The surface covered by the binder is a largely helical stretch in the C-terminal half of a BlaI/MecI/CopY family transcriptional regulator from Anaerobutyricum. It consists of aromatic and aliphatic side chains bordered by charged ones, and a 63-residue helical minibinder lies across it. All structures and binding effects described here are computed estimates, and none has been tested by experiment.

Target sequence: MTKTEMQVMEFFWETGKSYTFAELQKYFTEKKGWKKQTLNTYLRNLHMKEFIKKDFIHRKTVYTAISKKEYERKKAEDFLQKNYKGKLHNFLVALTGKSIVTKDDEKELLRYLEEEKDGKL

Starting binder sequence: MAEHVKEFLRILFNNISEPEFPARARRVLRKAKREGLTPAQRRGVDQLEKNLDKHEREAAAEQ

Modelled complex:
């Protein structure tokens, strides 16, 4: 994620609200001097990365960011997959010593992470 | 080995944005190394340390 894309995410997290494109454009033009095309590019990239969601409400597209907690979860998952040939599978093989790891093993690991985050054993 | 993996993952998923994250994560990896690693586990730990180095560089660039 670029530094500029992070500014968009921080705005969403600081306000905790959903916004139309026009509302976002007003804010970023006034505060950052951004052109319309610049904002649209960042919103498209953030949506492709699944950091923001689009909804159609009252005939307008409304953008909502994932929570900061969800962003940090995605960042942690990406950390695990960096340089493991881009796969969680390879990470599991490296740590468990198993030659073959099934999708069930990946699902089990993700469940452990959810339980540890929630404090459940 | 499973306890060290769980501890590392807990730190990663709960603390990745904190300034002390890399030091805490490395401490766990040092504990795992002291208990002995298979060659495959060693390669995995080495890669995690490389990922931590990259994370620190990226975090510094974002400030």
């Amino acid at each position: 994620m670029t530094k500029t894309e992070m500014q968009v995410m921080e705005f969403f997290w600081e306000t905790g609200k959903s916004y139309t494109f026009a509302e976002l454009q007003k804010y970023f033009t006034e505060k950052k001097g951004w052109k319309k095309q610049t904002l649209n590019t960042y919103l498209r990239n953030l949506h492709m990365k699944e950091f923001i969601k689009k909804d159609f409400i009252h005939r307008k597209t409304v953008y909502t960011a994932i929570s900061k907690k969800e962003y940090e979860r995605k960042k942690a998952e990406d950390f695990l997959q960096k340089n493991y040939k881009g796969k969680l599978h390879n990470f599991l093989v490296a740590l468990t010593g198993k030659s073959i790891v099934t999708k069930d093993d990946e699902k089990e690991l993700l469940r452990y992470l959810e339980e540890e985050k929630d404090g459940k054993l | 080995m499973a306890e060290h993996v769980k501890e590392f993952l807990r730190i990663l998923f709960n603390n990745i944005s904190e300034p002390e994250f890399p030091a805490r994560a490395r401490r766990v990896l040092r504990k795992a190394k002291r208990e002995g690693l298979t060659p495959a586990q060693r390669r995995g730990v080495d890669q995690l340390e490389k990922n931590l180095d990259k994370h620190e560089r990226e975090a510094a660039a974002e400030q």

Each candidate is compared with the baseline, the best design up to that point, and becomes the new baseline only if it improves on it. Substitutions always refer to the binder.

The first candidate is F13Y/L52E. In helix 1, F13 rests against target A76, E77, L80 and L113, while L52 in helix 3 meets target F79. The pair is predicted to reduce affinity sharply, and no reliable complex emerges. Both substitutions bring polar groups into mostly nonpolar contacts, so either could carry a desolvation cost.

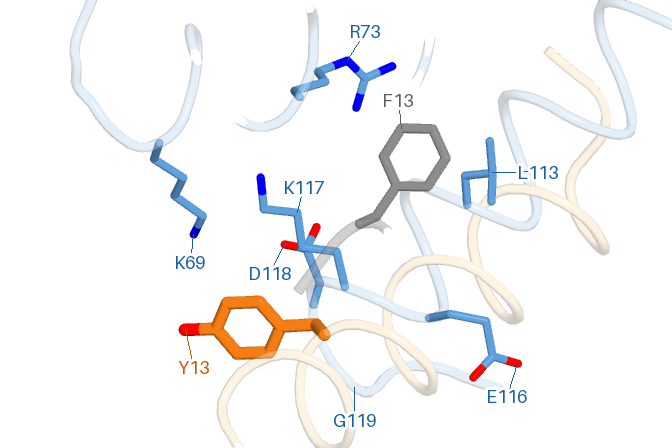
F13Y, laid onto the baseline pose near target R73, L113 and E116, with the old side chain gray, the new one orange and target residues blue. Here and below, any dashes link polar atoms that lie close in one sampled model; some don't hold up in repeat predictions, and the text doesn't count them.

G44L/L48V alters helix 3, where G44 grazes target Y84 and A94, and L48 lies against target F91 and L95. The computed verdict is strongly detrimental, with the binder's placement left uncertain. Leucine may crowd the space that glycine leaves, or the shorter valine may fall short of its partners.

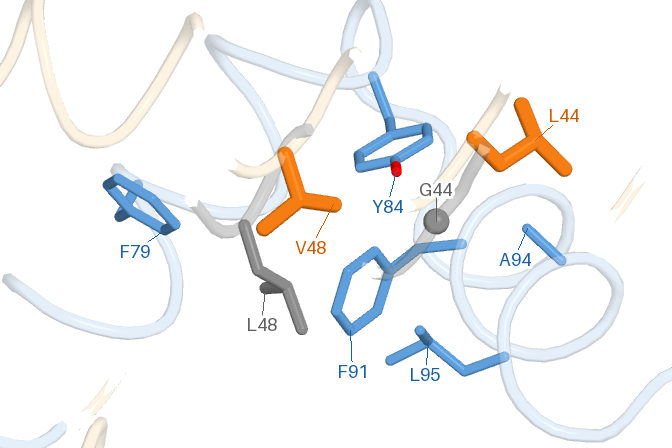
G44L/L48V with target F79, Y84, F91, A94 and L95.

L48M/N51Y replaces the same leucine along with N51, which lies against target F79 and hydrogen-bonds to its backbone and to target N83. The modelled consequence for complex formation is a loss. No dependable pose is found, although removal of the asparagine's hydrogen-bonding amide is a plausible cause.

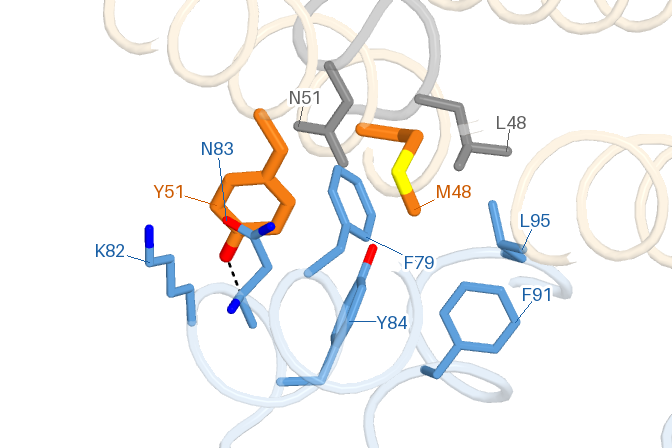
L48M/N51Y with target F79, N83, Y84, F91 and L95.

In S17F/Q47I, the loop serine being replaced hydrogen-bonds to target E72, and the helix 3 glutamine leans on target N83 and Y84. Predicted association is heavily disfavored relative to the baseline, and the complex is poorly defined. Both sites exchange a polar side chain for a hydrophobic one, and phenylalanine cannot supply the serine's hydroxyl bond.

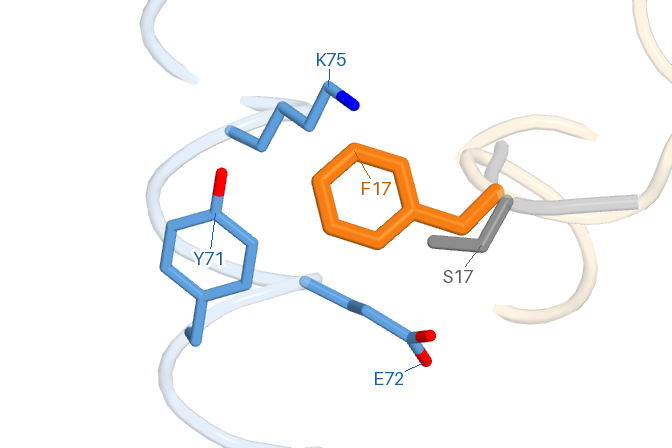
S17F, laid onto the baseline pose beside target Y71, E72 and K75.

L12F enlarges a helix 1 residue that sits against target A76, F79 and L80. The prediction points to a large affinity gain, and this candidate becomes the baseline. F12 keeps those partners and reaches target F91, suggesting that the ring fills a hydrophobic hollow more completely than leucine does. Nearby contacts also shift: binder V5 gains target T96 and binder L9 gains target L92 and L95, while binder F8 leaves target F79 and binder F13 leaves target E77.

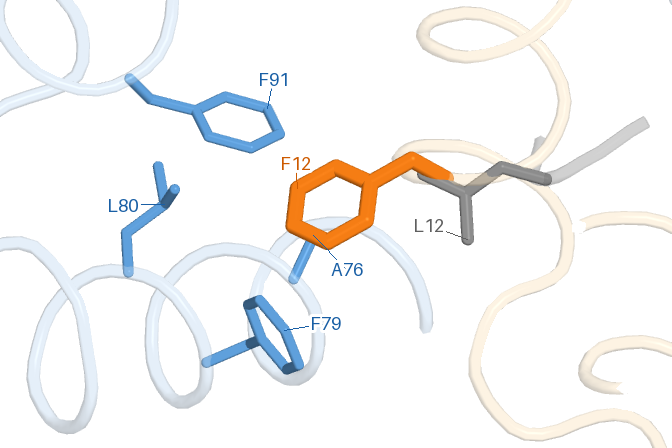
L12F with target A76, F79, L80 and F91.

N14G removes a helix 1 side chain that only brushes target K69, E72 and L113. Predicted binding goes down. G14 retains a faint contact with E72, and binder L9 loses target L92 and L95, though some contacts form elsewhere. Because the asparagine contributes little directly, the cost may come from glycine's tendency to loosen a helix.

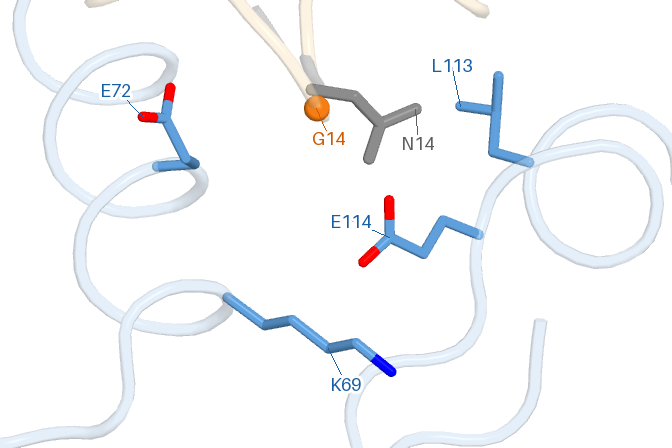
N14G with target K69, E72, L113 and E114.

N51F changes a residue that now lies against target F79 and N83 and hydrogen-bonds to target Y84. The substitution is predicted to reduce affinity greatly, leaving no trustworthy pose. Together with the earlier tyrosine variant, this suggests that the site suits a compact polar amide better than an aromatic ring.

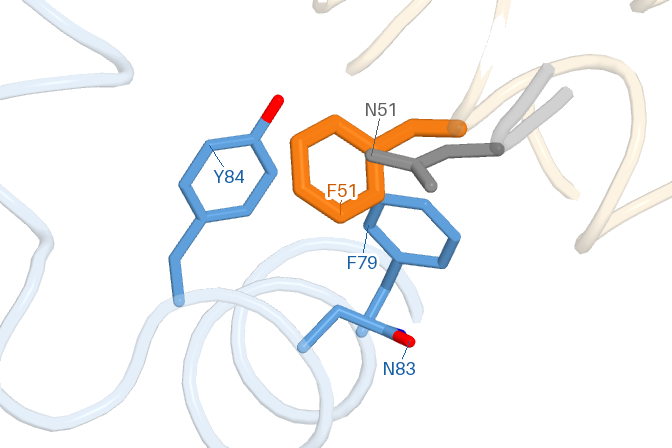
N51F with target F79, N83 and Y84.

F12Y adds a hydroxyl to the ring enclosed by target A76, F79, L80 and F91. The variant is computed to be highly detrimental, and the model cannot place it with confidence. A hollow that accepts leucine and prefers phenylalanine probably offers neither room nor a hydrogen-bond partner for the added oxygen.

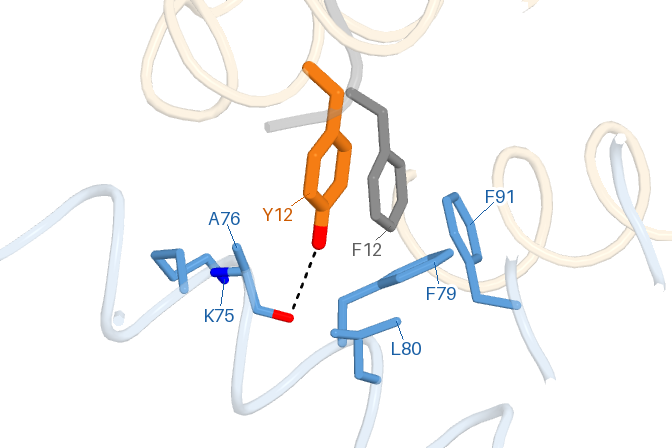
F12Y with target K75, A76, F79, L80 and F91.

A40V alters a helix 3 residue that touches the target loop at G97. It makes essentially no difference to predicted complex formation, and the baseline stands. V40 only skims target A94 and G97, consistent with a peripheral site where extra bulk buries little surface.

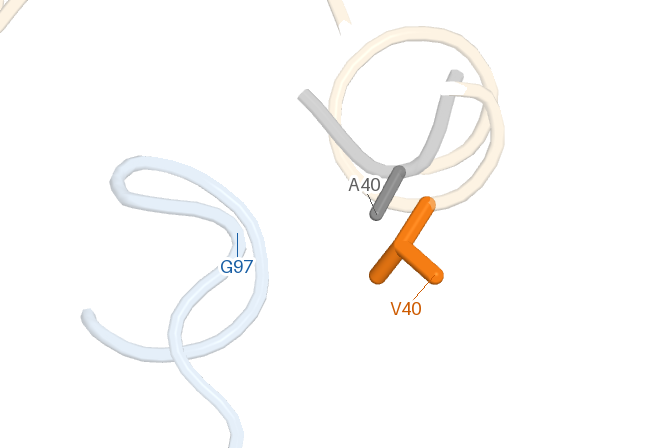
A40V beside target G97.

S17Q lengthens the loop residue that engages target E72 through both backbone and side-chain hydrogen bonds. For this binder, modelled association is strongly disfavored and no convincing complex results. Glutamine can also donate hydrogen bonds, so polarity alone seems insufficient, and the short reach of serine probably matters.

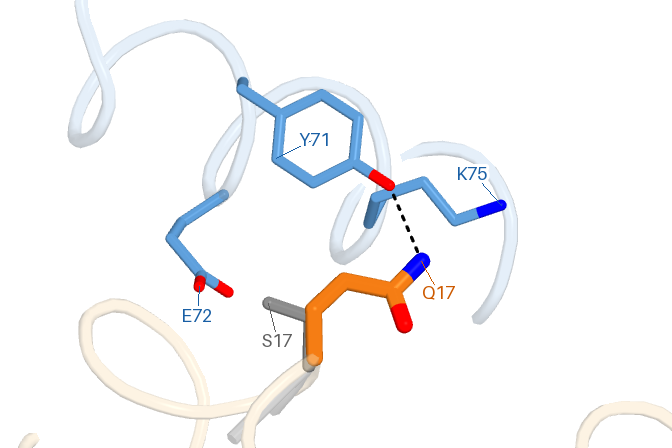
S17Q with target Y71, E72 and K75.

I16K/E62D combines a loop change with one at the end of helix 3. I16 covers target K75, A76 and F79 and makes a backbone hydrogen bond to target E72, whereas E62 scarcely reaches target M1. The calculation signals a large affinity loss, with an unresolved pose. Lysine is the likelier cause, since it puts positive charge on a nonpolar patch beside K75, but the pairing leaves this unproven.

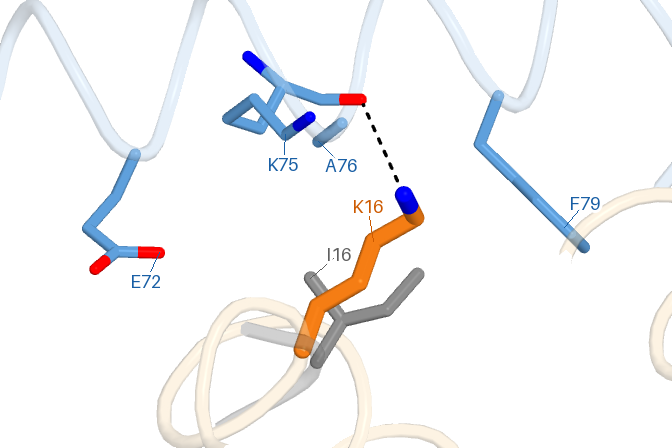
I16K with target E72, K75, A76 and F79.

E18N neutralizes a loop residue that forms a salt bridge with target K68 but also lies near the like charge of target E72. Binding is expected to fall. N18 instead contacts target L121, and binder L9 loses target L92. The salt bridge appears to be worth more than relief from the repulsion.

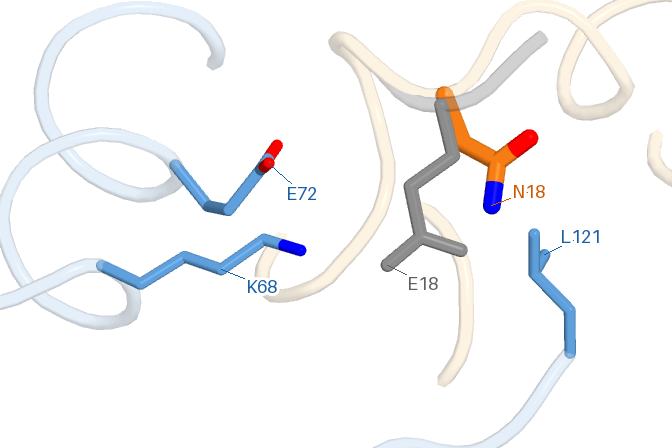
E18N with target K68, E72 and L121.

S17D/E58D replaces the serine bonded to target E72 and shortens the helix 3 glutamate that pairs with target K82. These substitutions are predicted to weaken affinity severely, and no reliable arrangement is found. Aspartate at 17 would face another carboxylate, while at 58 it may be too short to preserve the salt bridge.

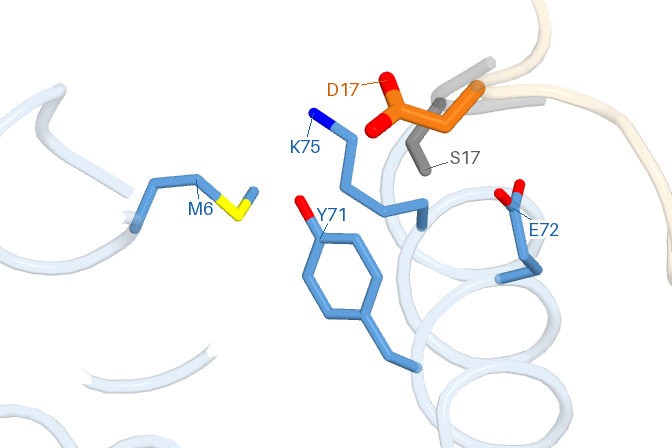
S17D with target Y71, E72 and K75.

L9H/R10K changes neighbors in helix 1. L9 touches target F91, L92, L95, L109 and L113, and R10 both lies against and hydrogen-bonds to target Y112. The computed effect is detrimental. H9 keeps only L95 and L109, and K10 stays against Y112 without the hydrogen bond. That missing bond or a poor fit of the polar ring could account for the decline.

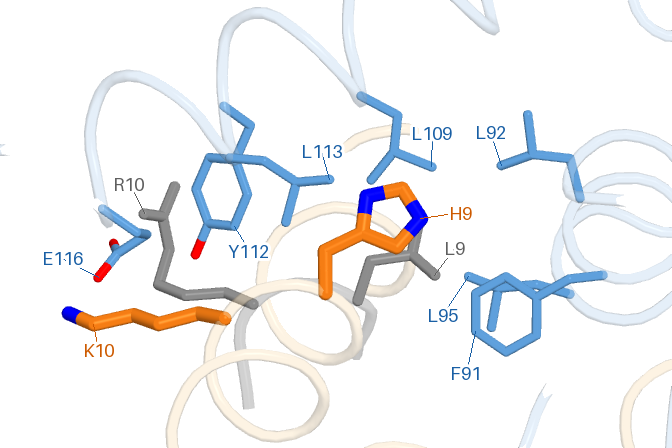
L9H/R10K with target F91, L92, L95, L109, Y112 and L113.

V5I/L9S replaces the same leucine together with V5, which rests on target L95 and T96. The modelled result is a gain in complex formation, and both substitutions enter the baseline. I5 keeps the valine's partners and S9 touches only target L109, while binder M1 picks up target L92 and binder L48 regains target L95. The larger isoleucine and these neighbors may compensate for the smaller serine, but the contacts do not fully explain the gain. Evidently the models do not require leucine at position 9.

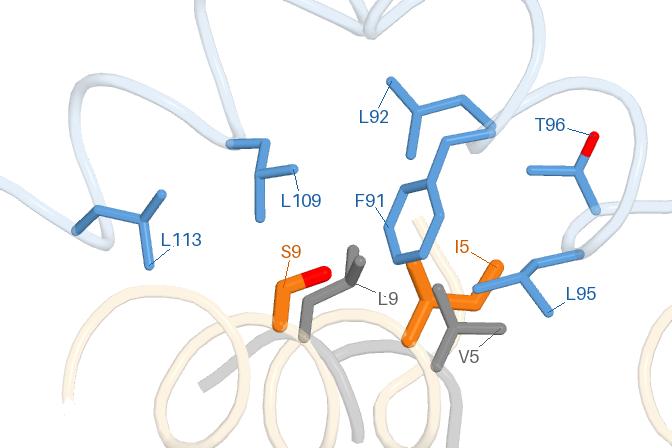
V5I/L9S with target F91, L92, L95, T96, L109 and L113.

N14E/S17F removes an asparagine that now hydrogen-bonds to target R73 and the serine bonded to target E72. Association is predicted to be far less favorable than for the baseline, and the pose is again uncertain. The glutamate's role cannot be separated, but the result fits the pattern of the other replacements for S17.

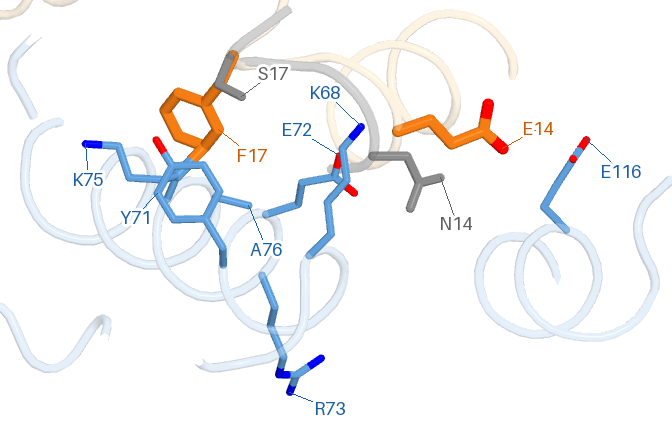
N14E/S17F with target K68, E72, R73, K75 and E116.

H4W/N15S changes two lightly engaged residues: H4 in helix 1 grazes target L95, and N15 in the loop grazes target E72. The prediction indicates an affinity gain, and both are carried forward. W4 now lies firmly against L95, whereas S15 remains marginal. Binder Q41 trades a backbone partner, target T96, for L95, and binder L48 loses L95. The indole's broad nonpolar face is the more plausible source of the gain, though it is not tested alone.

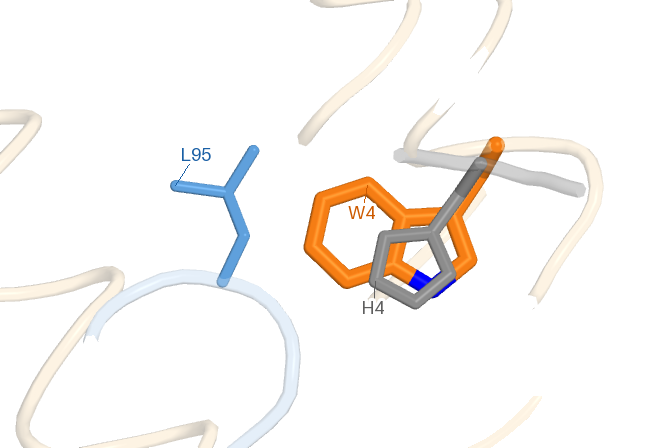
H4W beside target L95.

F8L/Q41N shrinks two side chains. F8 in helix 1 meets target F91, and Q41 in helix 3 rests on target T96 while hydrogen-bonding to the backbone of target L95. Computed binding drops steeply. L8 contacts L95 in place of F91, and N41 bonds to the backbones of both L95 and T96. With hydrogen bonding preserved, lost packing is a reasonable explanation, particularly the aromatic contact with F91.

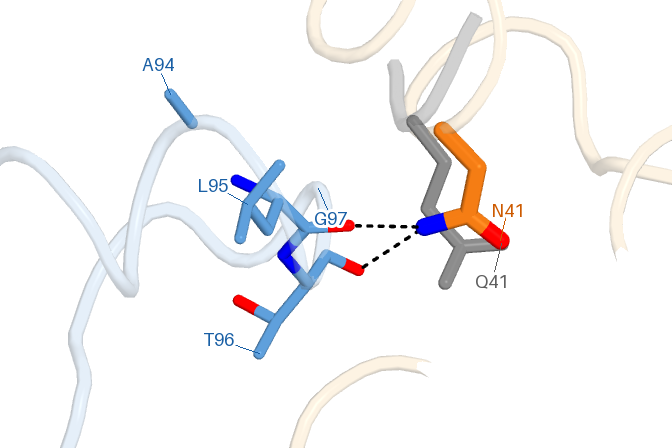
Q41N with target A94, L95, T96 and G97.

N14D/Q41Y replaces the same glutamine along with N14, which in this baseline only skims target E72 and E116. The pair is predicted to reduce affinity substantially. Y41 spreads over target L95, T96 and G97 but lacks the backbone hydrogen bond, and D14 lightly touches a mixture of charges, target K69, E72, R73 and K117. New contacts from binder K6 and R10 do not compensate. The missing bond may be responsible, as may aspartate's low helix propensity.

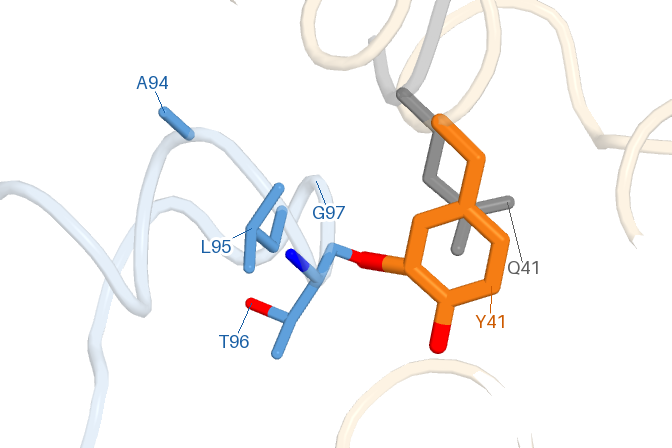
Q41Y with target A94, L95, T96 and G97.

The best design overall carries H4W/V5I/L9S/L12F/N15S. It is predicted to bind far better than the starting design, with a confidently modelled interface.

Final binder sequence: MAEWIKEFSRIFFNSISEPEFPARARRVLRKAKREGLTPAQRRGVDQLEKNLDKHEREAAAEQ

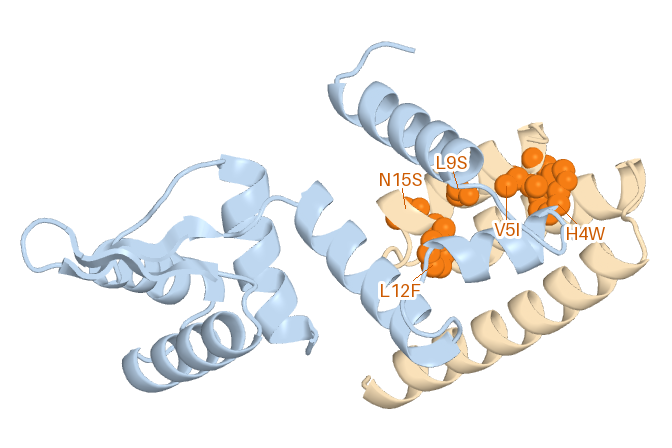
The final complex, with the target pale blue, the binder pale orange and side chains that differ from the start shown as orange spheres.

The predictions favor a binder that covers the hydrophobic face formed by target A76, F79, L80 and F91 with nonpolar side chains. Phenylalanine at binder position 12 has the clearest support, flanked by F8, F13 and I16, while L48, L52 and H55 close around target F79. Larger hydrophobic residues at binder positions 4 and 5 appear to suit target L95 and T96, and position 9 can be small when accompanied by I5.

Around this core, the models favor polar side chains of well-matched length: binder S17 for target E72, N51 for target Y84, Q41 for the backbone of target L95, R10 for target Y112, and E18 and E58 for target K68 and K82. They disfavor a hydroxyl on the ring at binder position 12, an aromatic residue at 51, glycine at 14, loss of the charge at 18, and every tested replacement for S17. On the weaker evidence of paired substitutions, polar or charged groups at binder positions 13, 16 and 52 are also best avoided.